Interviewer: An arginine juts from a loop of the outer membrane lipoprotein omp10, beside strands bearing hydrophobic side chains. Our binder is a 66-residue minibinder.

The target sequence is: MKRFRIVAPLALMSLALAACETTGPGSGNAPIIAHTPAGIEGSWVDPNGIASSFNGGIFETRTTDTNEKLAEGNYLYLSPQLVEINMRSIVRGTTSKVNCALVSPTQLNCTSSAGSRFSLTRRNAG

The starting binder is: EEDEEEDEEIEELIDRLADRMSQPNQDYVEVLRRRLARASGPERRRLRSQLLAFVRAVDAEMAAAA

Here is the predicted structure of the unmutated complex.
């Protein structure tokens, strides 16, 4: 009977450690770097309910509530941390040029050619 | 009524913000205004509240940045 108490603590400790670390093939202990974009690619939101996406040289903005597209365009890197966007409003038919700087892995600071400033936050929880 | 007061506030905010808003914000305002103009009943009330909340949020964001 006394021998059973020793086995139980060891098994629990081993299982808890493995489960807590989310260890698995590939990236269990690694940070989420494998899916964390280093550049602008991915999805971004502003505080006001507008989502922006950057995929393969294509830029889009849309509403987060109804998923309606507001603008579309193209982007290119001027440097690893600075992107130029040429967008056309689907709604108003206007065109504009916007420069966005990656000031952190999760924050873009953008300035339009008219001088308007806005910031985007990466939707990084997924 | 409440709807008319909200409409007046929306117009006042849009006039004050005008071209100082970012291009995406101006586009979204226009989208919501067009949706609101076409809507009726409960959808119209929902859209009015949404537009008011949006322009209030933009106004507050720009005031904090100034």
């Amino acid at each position: 009977m006394k021998r059973f108490r020793i086995v139980a603590p060891l098994a629990l400790m081993s299982l808890a450690l493995a489960a807590c670390e989310t260890t698995g093939p590939g990236s269990g202990n690694a940070p989420i770097i494998a899916h964390t974009p280093a550049g602008i690619e991915g999805s971004w939101v502003d505080p006001n309910g507008i989502a922006s996406s950057f995929n393969g040289g294509i830029f889009e903005t849309r509403t987060t509530d109804t998923n309606e597209k507001l603008a579309e365009g193209n982007y290119l890197y001027l440097s690893p941390q600075l992107v130029e966007i040429n967008m056309r409003s689907i709604v108003r038919g206007t065109t504009s040029k916007v420069n966005c700087a990656l000031v952190s892995p999760t924050q873009l600071n953008c300035t339009s050619s008219a001088g308007s400033r806005f910031s985007l936050t990466r939707r990084n929880a997924g | 009524e409440e709807d008319e007061e909200e409409d007046e506030e929306i117009e006042e905010l849009i006039d004050r913000l005008a071209d100082r808003m970012s291009q995406p914000n101006q586009d979204y305002v226009e989208v919501l205004r067009r949706r609101l103009a076409r809507a009726s009943g409960p959808e119209r009330r929902r859209l009015r509240s949404q537009l008011l909340a949006f322009v209030r949020a933009v106004d507050a964001e720009m005031a904090a940045a100034a």

How do they meet?

Designer: Mainly through the binder's second helix, whose Asp27 pairs with that arginine, target Arg92. All structures and outcomes here are computed, not measured, and may be mistaken. Each round mutates the best binder so far, the template.

Interviewer: What do p.Pro24Ile, p.Tyr28Lys and p.Val29Ala do together?

Designer: Pro24 touches target Ile50 and Phe118, Tyr28 meets target Ile50, Thr63 and Asp65, and Val29 has no steady partner. The variant is predicted to bind more tightly and becomes the template. Ile24 rests against target Ile50 and Met87, while Lys28 forms a salt bridge with target Asp65 and hydrogen bonds to the Asn48 and Gly49 backbone. These polar links may help, but no mutation is isolated.

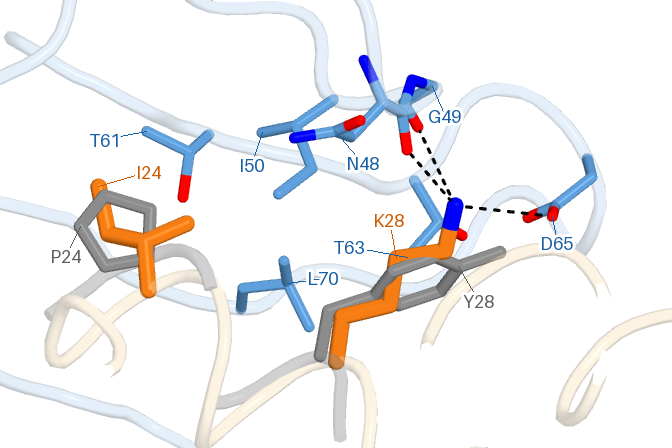
Mutations p.Tyr28Lys and p.Pro24Ile near target Asn48, Ile50 and Asp65, with old side chains gray, new ones orange and target residues blue. Throughout, dashed lines are the polar contacts of just the one model drawn; the discussion ignores those that don't recur across predictions.

Interviewer: And p.Glu61Ile, in the third helix?

Designer: Glu61 hydrogen-bonds to target Asn48. The mutation is predicted to weaken binding. Isoleucine only grazes target Pro47 and Asn48, so the missing bond probably matters.

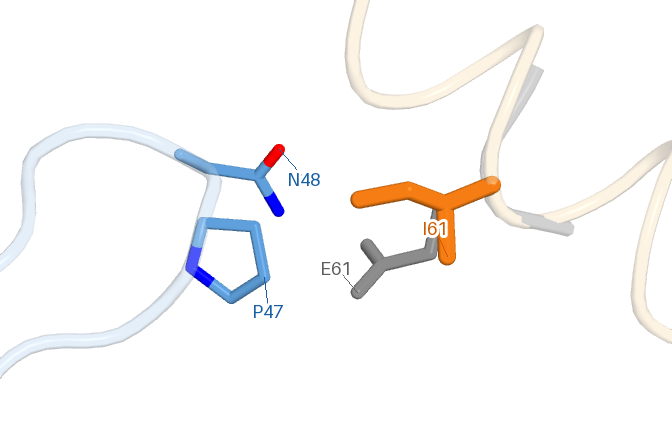
Mutation p.Glu61Ile beside target Pro47 and Asn48.

Interviewer: What about p.Gln26His, p.Lys28Ile and p.Glu30Lys?

Designer: Gln26 lies against target Arg92, Glu30 against target Val91, and Lys28 holds its polar links. This is a far poorer predicted binder, with no reliable placement. Losing lysine's amine could contribute, as could adding positive charge near target Arg92.

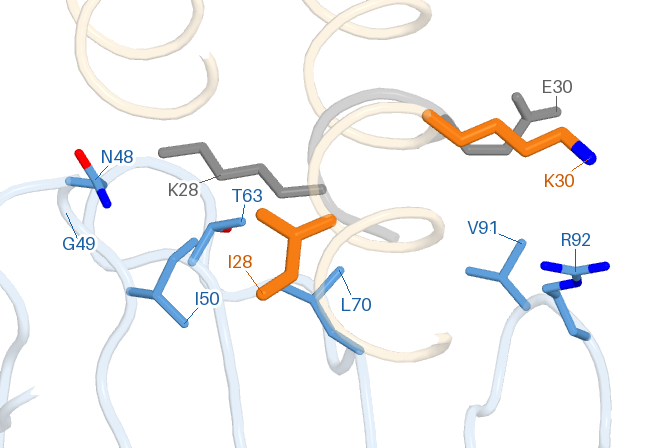
Mutations p.Lys28Ile and p.Glu30Lys near target Ile50, Val91 and Arg92.

Interviewer: How does p.Asp27Val fare?

Designer: Besides pairing with target Arg92, Asp27 hydrogen-bonds to Ser89 and touches Leu70 and Val91. Valine is predicted to be severely damaging. The binding geometry becomes uncertain, plausibly because valine can replace neither polar interaction.

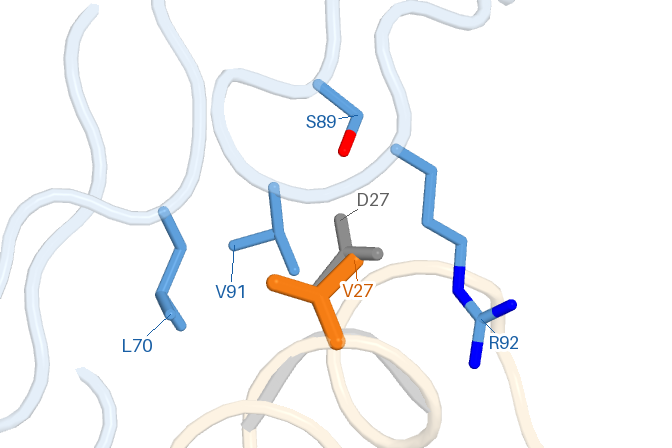
Mutation p.Asp27Val, overlaid on the template's pose, near target Ser89 and Arg92.

Interviewer: Suppose we combine p.Ile24Gln, p.Phe54Asp and p.Ala57Leu?

Designer: Ile24 contacts target Ile50 and Met87; Phe54 leans on target Asn48, which Ala57 just brushes. The combination underperforms in silico. Gln24 keeps both partners and adds target Thr61, while Leu57 meets Asn48 and Asp54 hardly does. Making two hydrophobic positions polar may cost more than the new contacts return.

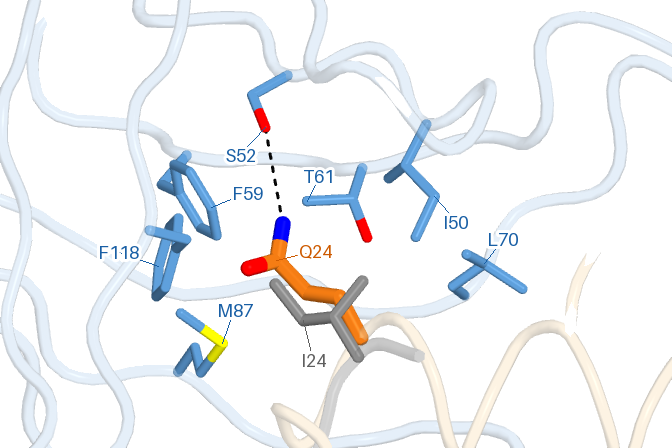
Mutation p.Ile24Gln among target Ile50, Thr61 and Met87.

Interviewer: What happens with p.Glu61Phe?

Designer: The template's Glu61 still bonds to target Asn48. The variant is predicted to bind more weakly, and its position is unclear. Both hydrophobic replacements suggest that this asparagine prefers a polar partner here.

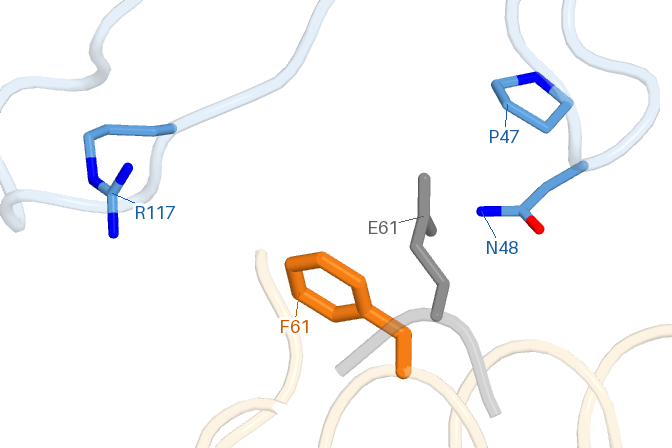
Mutation p.Glu61Phe near target Pro47, Asn48 and Arg117.

Interviewer: And p.Gln23Thr with p.Lys28Asn and p.Arg34Val?

Designer: Gln23 hydrogen-bonds to target Thr94, Lys28 links the target's Asn48 loop to Asp65, and Arg34 skims target Val91. Predicted binding weakens sharply, leaving no dependable arrangement. The shorter side chains may fall short of their partners, though their effects cannot be separated.

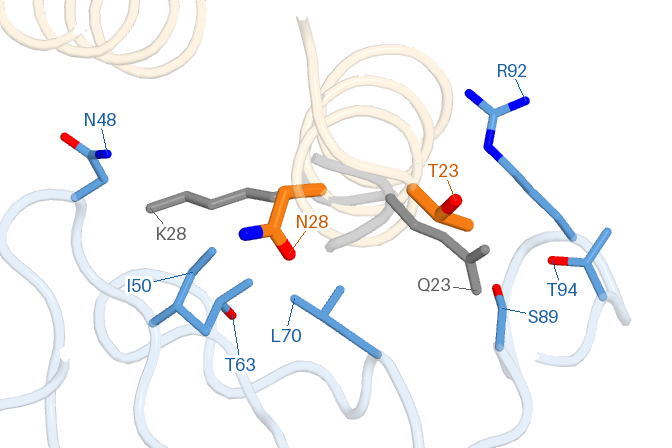
Mutations p.Lys28Asn and p.Gln23Thr, overlaid on the template's pose, near target Asn48, Ile50 and Thr94.

Interviewer: What does p.Phe54Thr do alone?

Designer: Phe54 rests on target Asn48. Threonine is predicted to be highly damaging, and the binder cannot be placed with confidence. The large ring may both cover that loop and brace the binder's helices.

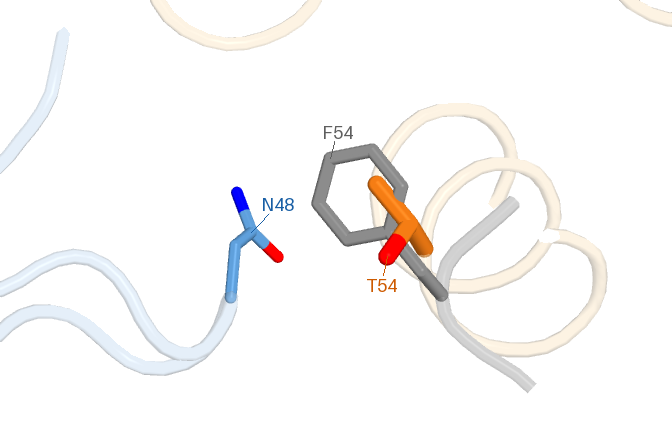
Mutation p.Phe54Thr beside target Asn48.

Interviewer: How about p.Leu32Phe?

Designer: Leu32, on the second helix, scarcely reaches target Thr66. The variant underperforms badly in silico, with no trustworthy bound structure. So slight a contact doesn't explain this; perhaps the ring crowds its neighbours.

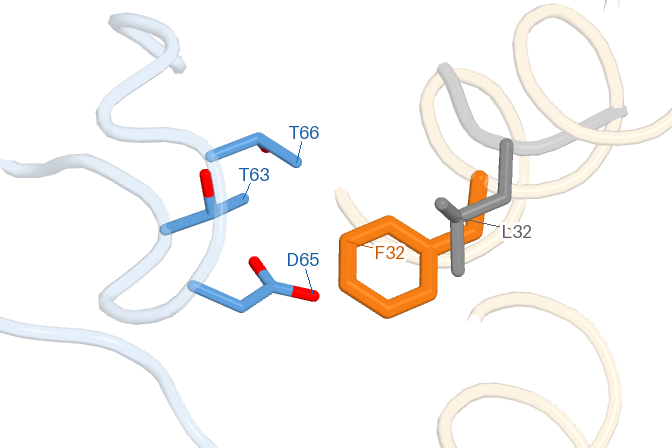
Mutation p.Leu32Phe near target Thr63, Asp65 and Thr66.

Interviewer: And next door, p.Val31Tyr?

Designer: Val31 touches target Glu68 and Val91. Tyrosine is predicted to strengthen binding greatly and enters the template. It keeps those partners, adds target Thr63 and Leu70, and hydrogen-bonds to Thr66. The ring probably fills space that valine leaves open, with a hydroxyl suited to the polar rim.

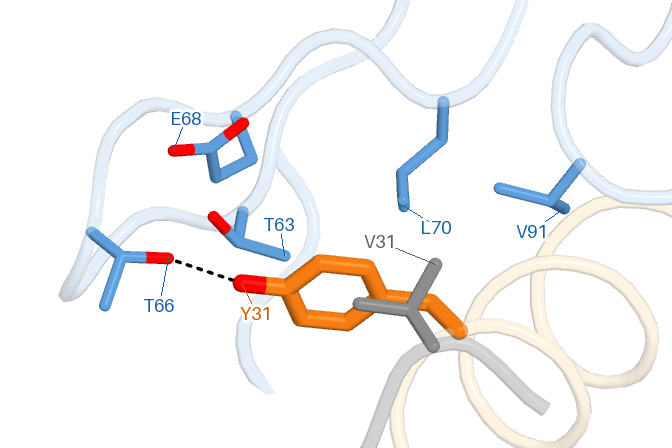
Mutation p.Val31Tyr among target Thr63, Thr66, Glu68, Leu70 and Val91.

Interviewer: What follows from p.Arg35Phe?

Designer: Arg35 now only brushes target Thr66. The result is a much poorer predicted binder, with no settled placement. Direct contacts offer little explanation, although positive charge may suit the nearby acidic target loop.

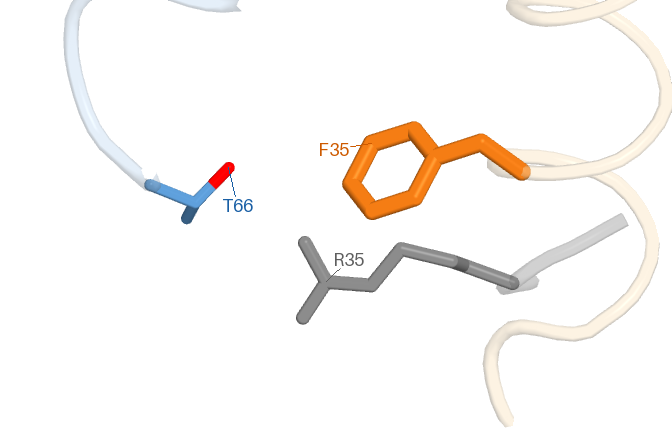
Mutation p.Arg35Phe, overlaid on the template's pose, beside target Thr66.

Interviewer: What about p.Asp3Pro, p.Lys28Leu and p.Arg38Ala?

Designer: Asp3 and Arg38 lack steady target contacts; Lys28 now touches target Ile50 and bonds to the Asn48 backbone. The set is predicted to bind far more weakly. Leu28 meets target Asn48, Ile50 and Leu70, but the backbone bond disappears, as does binder Glu61's bond to Asn48. Those losses may contribute.

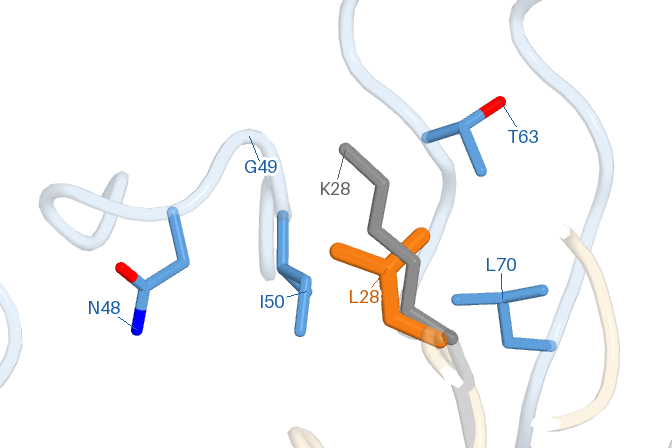
Mutation p.Lys28Leu near target Asn48, Ile50 and Leu70.

Interviewer: And p.Lys28Phe by itself?

Designer: Lys28 starts with the same two partners. This mutation is predicted to be very damaging. Phenylalanine retains target Ile50 but loses the backbone bond, suggesting that hydrophobic contact alone is insufficient here.

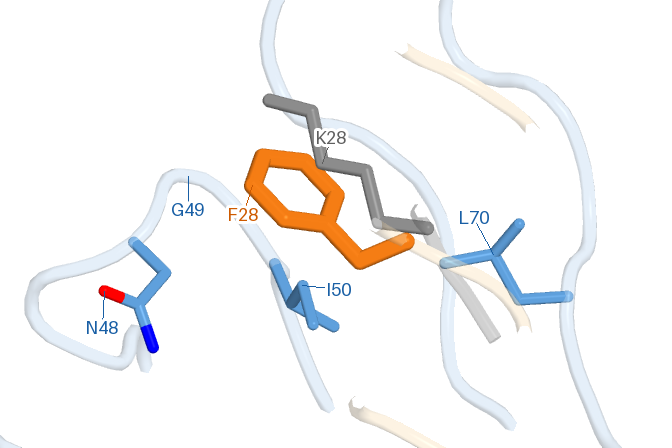
Mutation p.Lys28Phe near target Asn48, Gly49 and Ile50.

Interviewer: Where does p.Gln23Pro lead?

Designer: Gln23, at the start of the second helix, now contacts target Met87, Ser96 and Ser112 and hydrogen-bonds to Arg92. Proline outperforms it in silico and is carried forward. The partners stay the same, with the binder's backbone now bonding to Arg92. Proline often suits a helix's first turn and may steady this geometry.

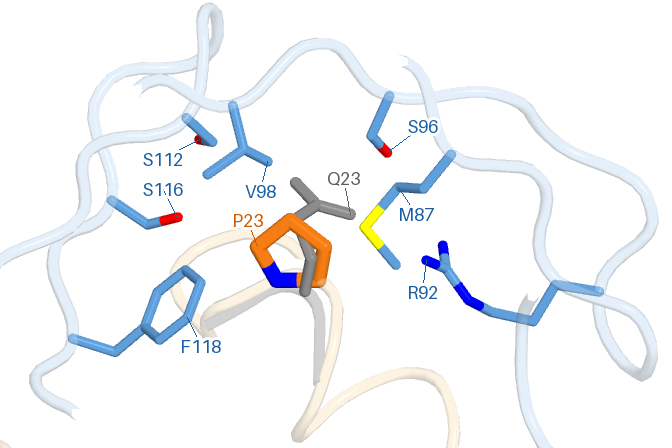
Mutation p.Gln23Pro among target Met87, Arg92, Ser96 and Ser112.

Interviewer: How do p.Asp7Glu, p.Asn25His and p.Pro42Ala fare?

Designer: Only Asn25 reaches the target, grazing Asp46, Asn48 and Ile50. The set is predicted to be tolerated, with essentially no change, so the template stays. His25 hydrogen-bonds to target Asp46, but a new bond need not bring a net gain.

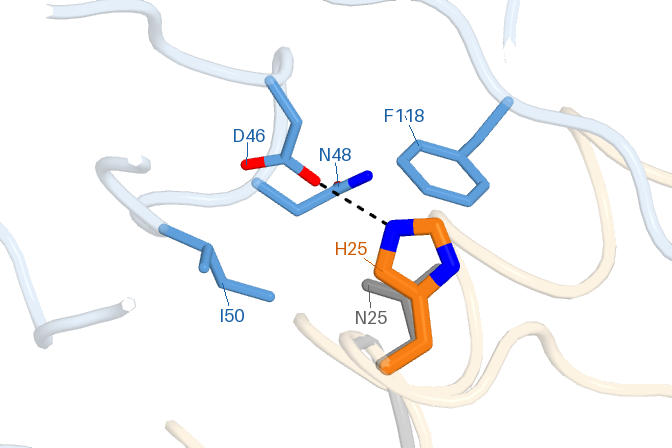
Mutation p.Asn25His near target Asp46, Asn48 and Ile50.

Interviewer: And p.Asn25His with p.Asp3Pro and p.Ala53Arg?

Designer: Asn25 has those same light contacts, while Asp3 and Ala53 have no steady ones. This combination is predicted to be advantageous and becomes the template. His25 again bonds to target Asp46, and binder Phe54 gains target Ile50, as it also does in the previous round. Neither Pro3 nor Arg53 steadily touches the target, so contacts don't explain the difference; effects within the binder might.

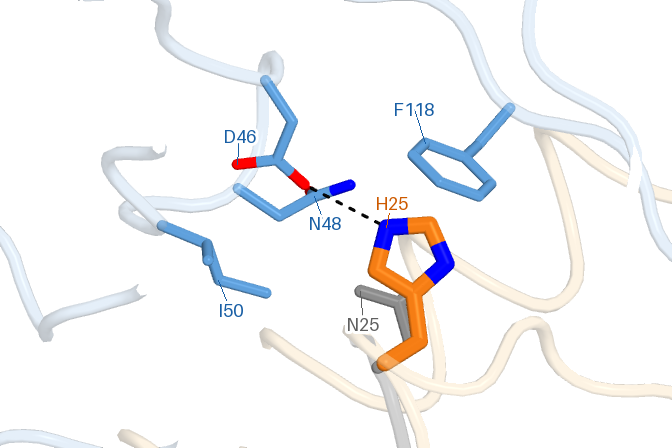
Mutation p.Asn25His beside target Asp46, Ile50 and Phe118.

Interviewer: Which design comes out best overall?

Designer: That one, a far better predicted binder than the start. It carries p.Asp3Pro, p.Gln23Pro, p.Pro24Ile, p.Asn25His, p.Tyr28Lys, p.Val29Ala, p.Val31Tyr and p.Ala53Arg.

Its sequence is: EEPEEEDEEIEELIDRLADRMSPIHQDKAEYLRRRLARASGPERRRLRSQLLRFVRAVDAEMAAAA

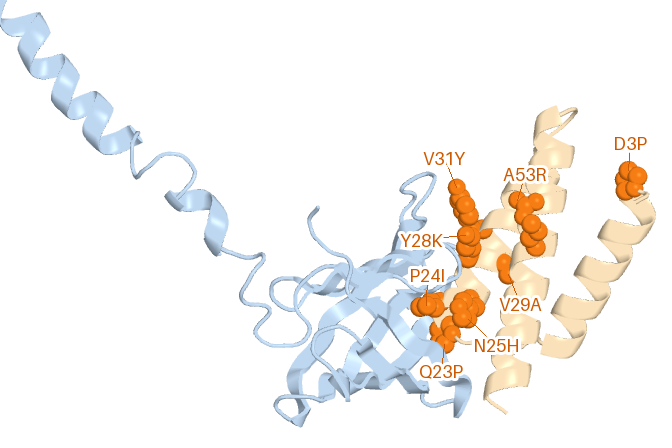
The final complex, with the target pale blue, the binder pale orange and side chains that differ from the start as orange spheres.

Interviewer: So what does this target want from a binder?

Designer: The predictions favor a helix that combines hydrophobic cover with well-placed polar groups. Binder position 31 does best with tyrosine, spanning target Leu70 and Val91 and bonding to Thr66. Position 27 favors an acid for target Arg92 and Ser89, and position 28 a long hydrogen-bond donor, lysine, for the target's Asn48 backbone. Proline suits position 23, while binder Ile24 covers target Ile50 and Phe118, though its own contribution is never isolated. On the third helix, an aromatic ring at 54 and a glutamate at 61 suit target Asn48.

The predictions disfavor hydrophobic replacements at binder positions 27, 28 and 61, a small polar residue at 54, and phenylalanine at 32 or 35, even though the original residues at those last two positions hardly touch the target.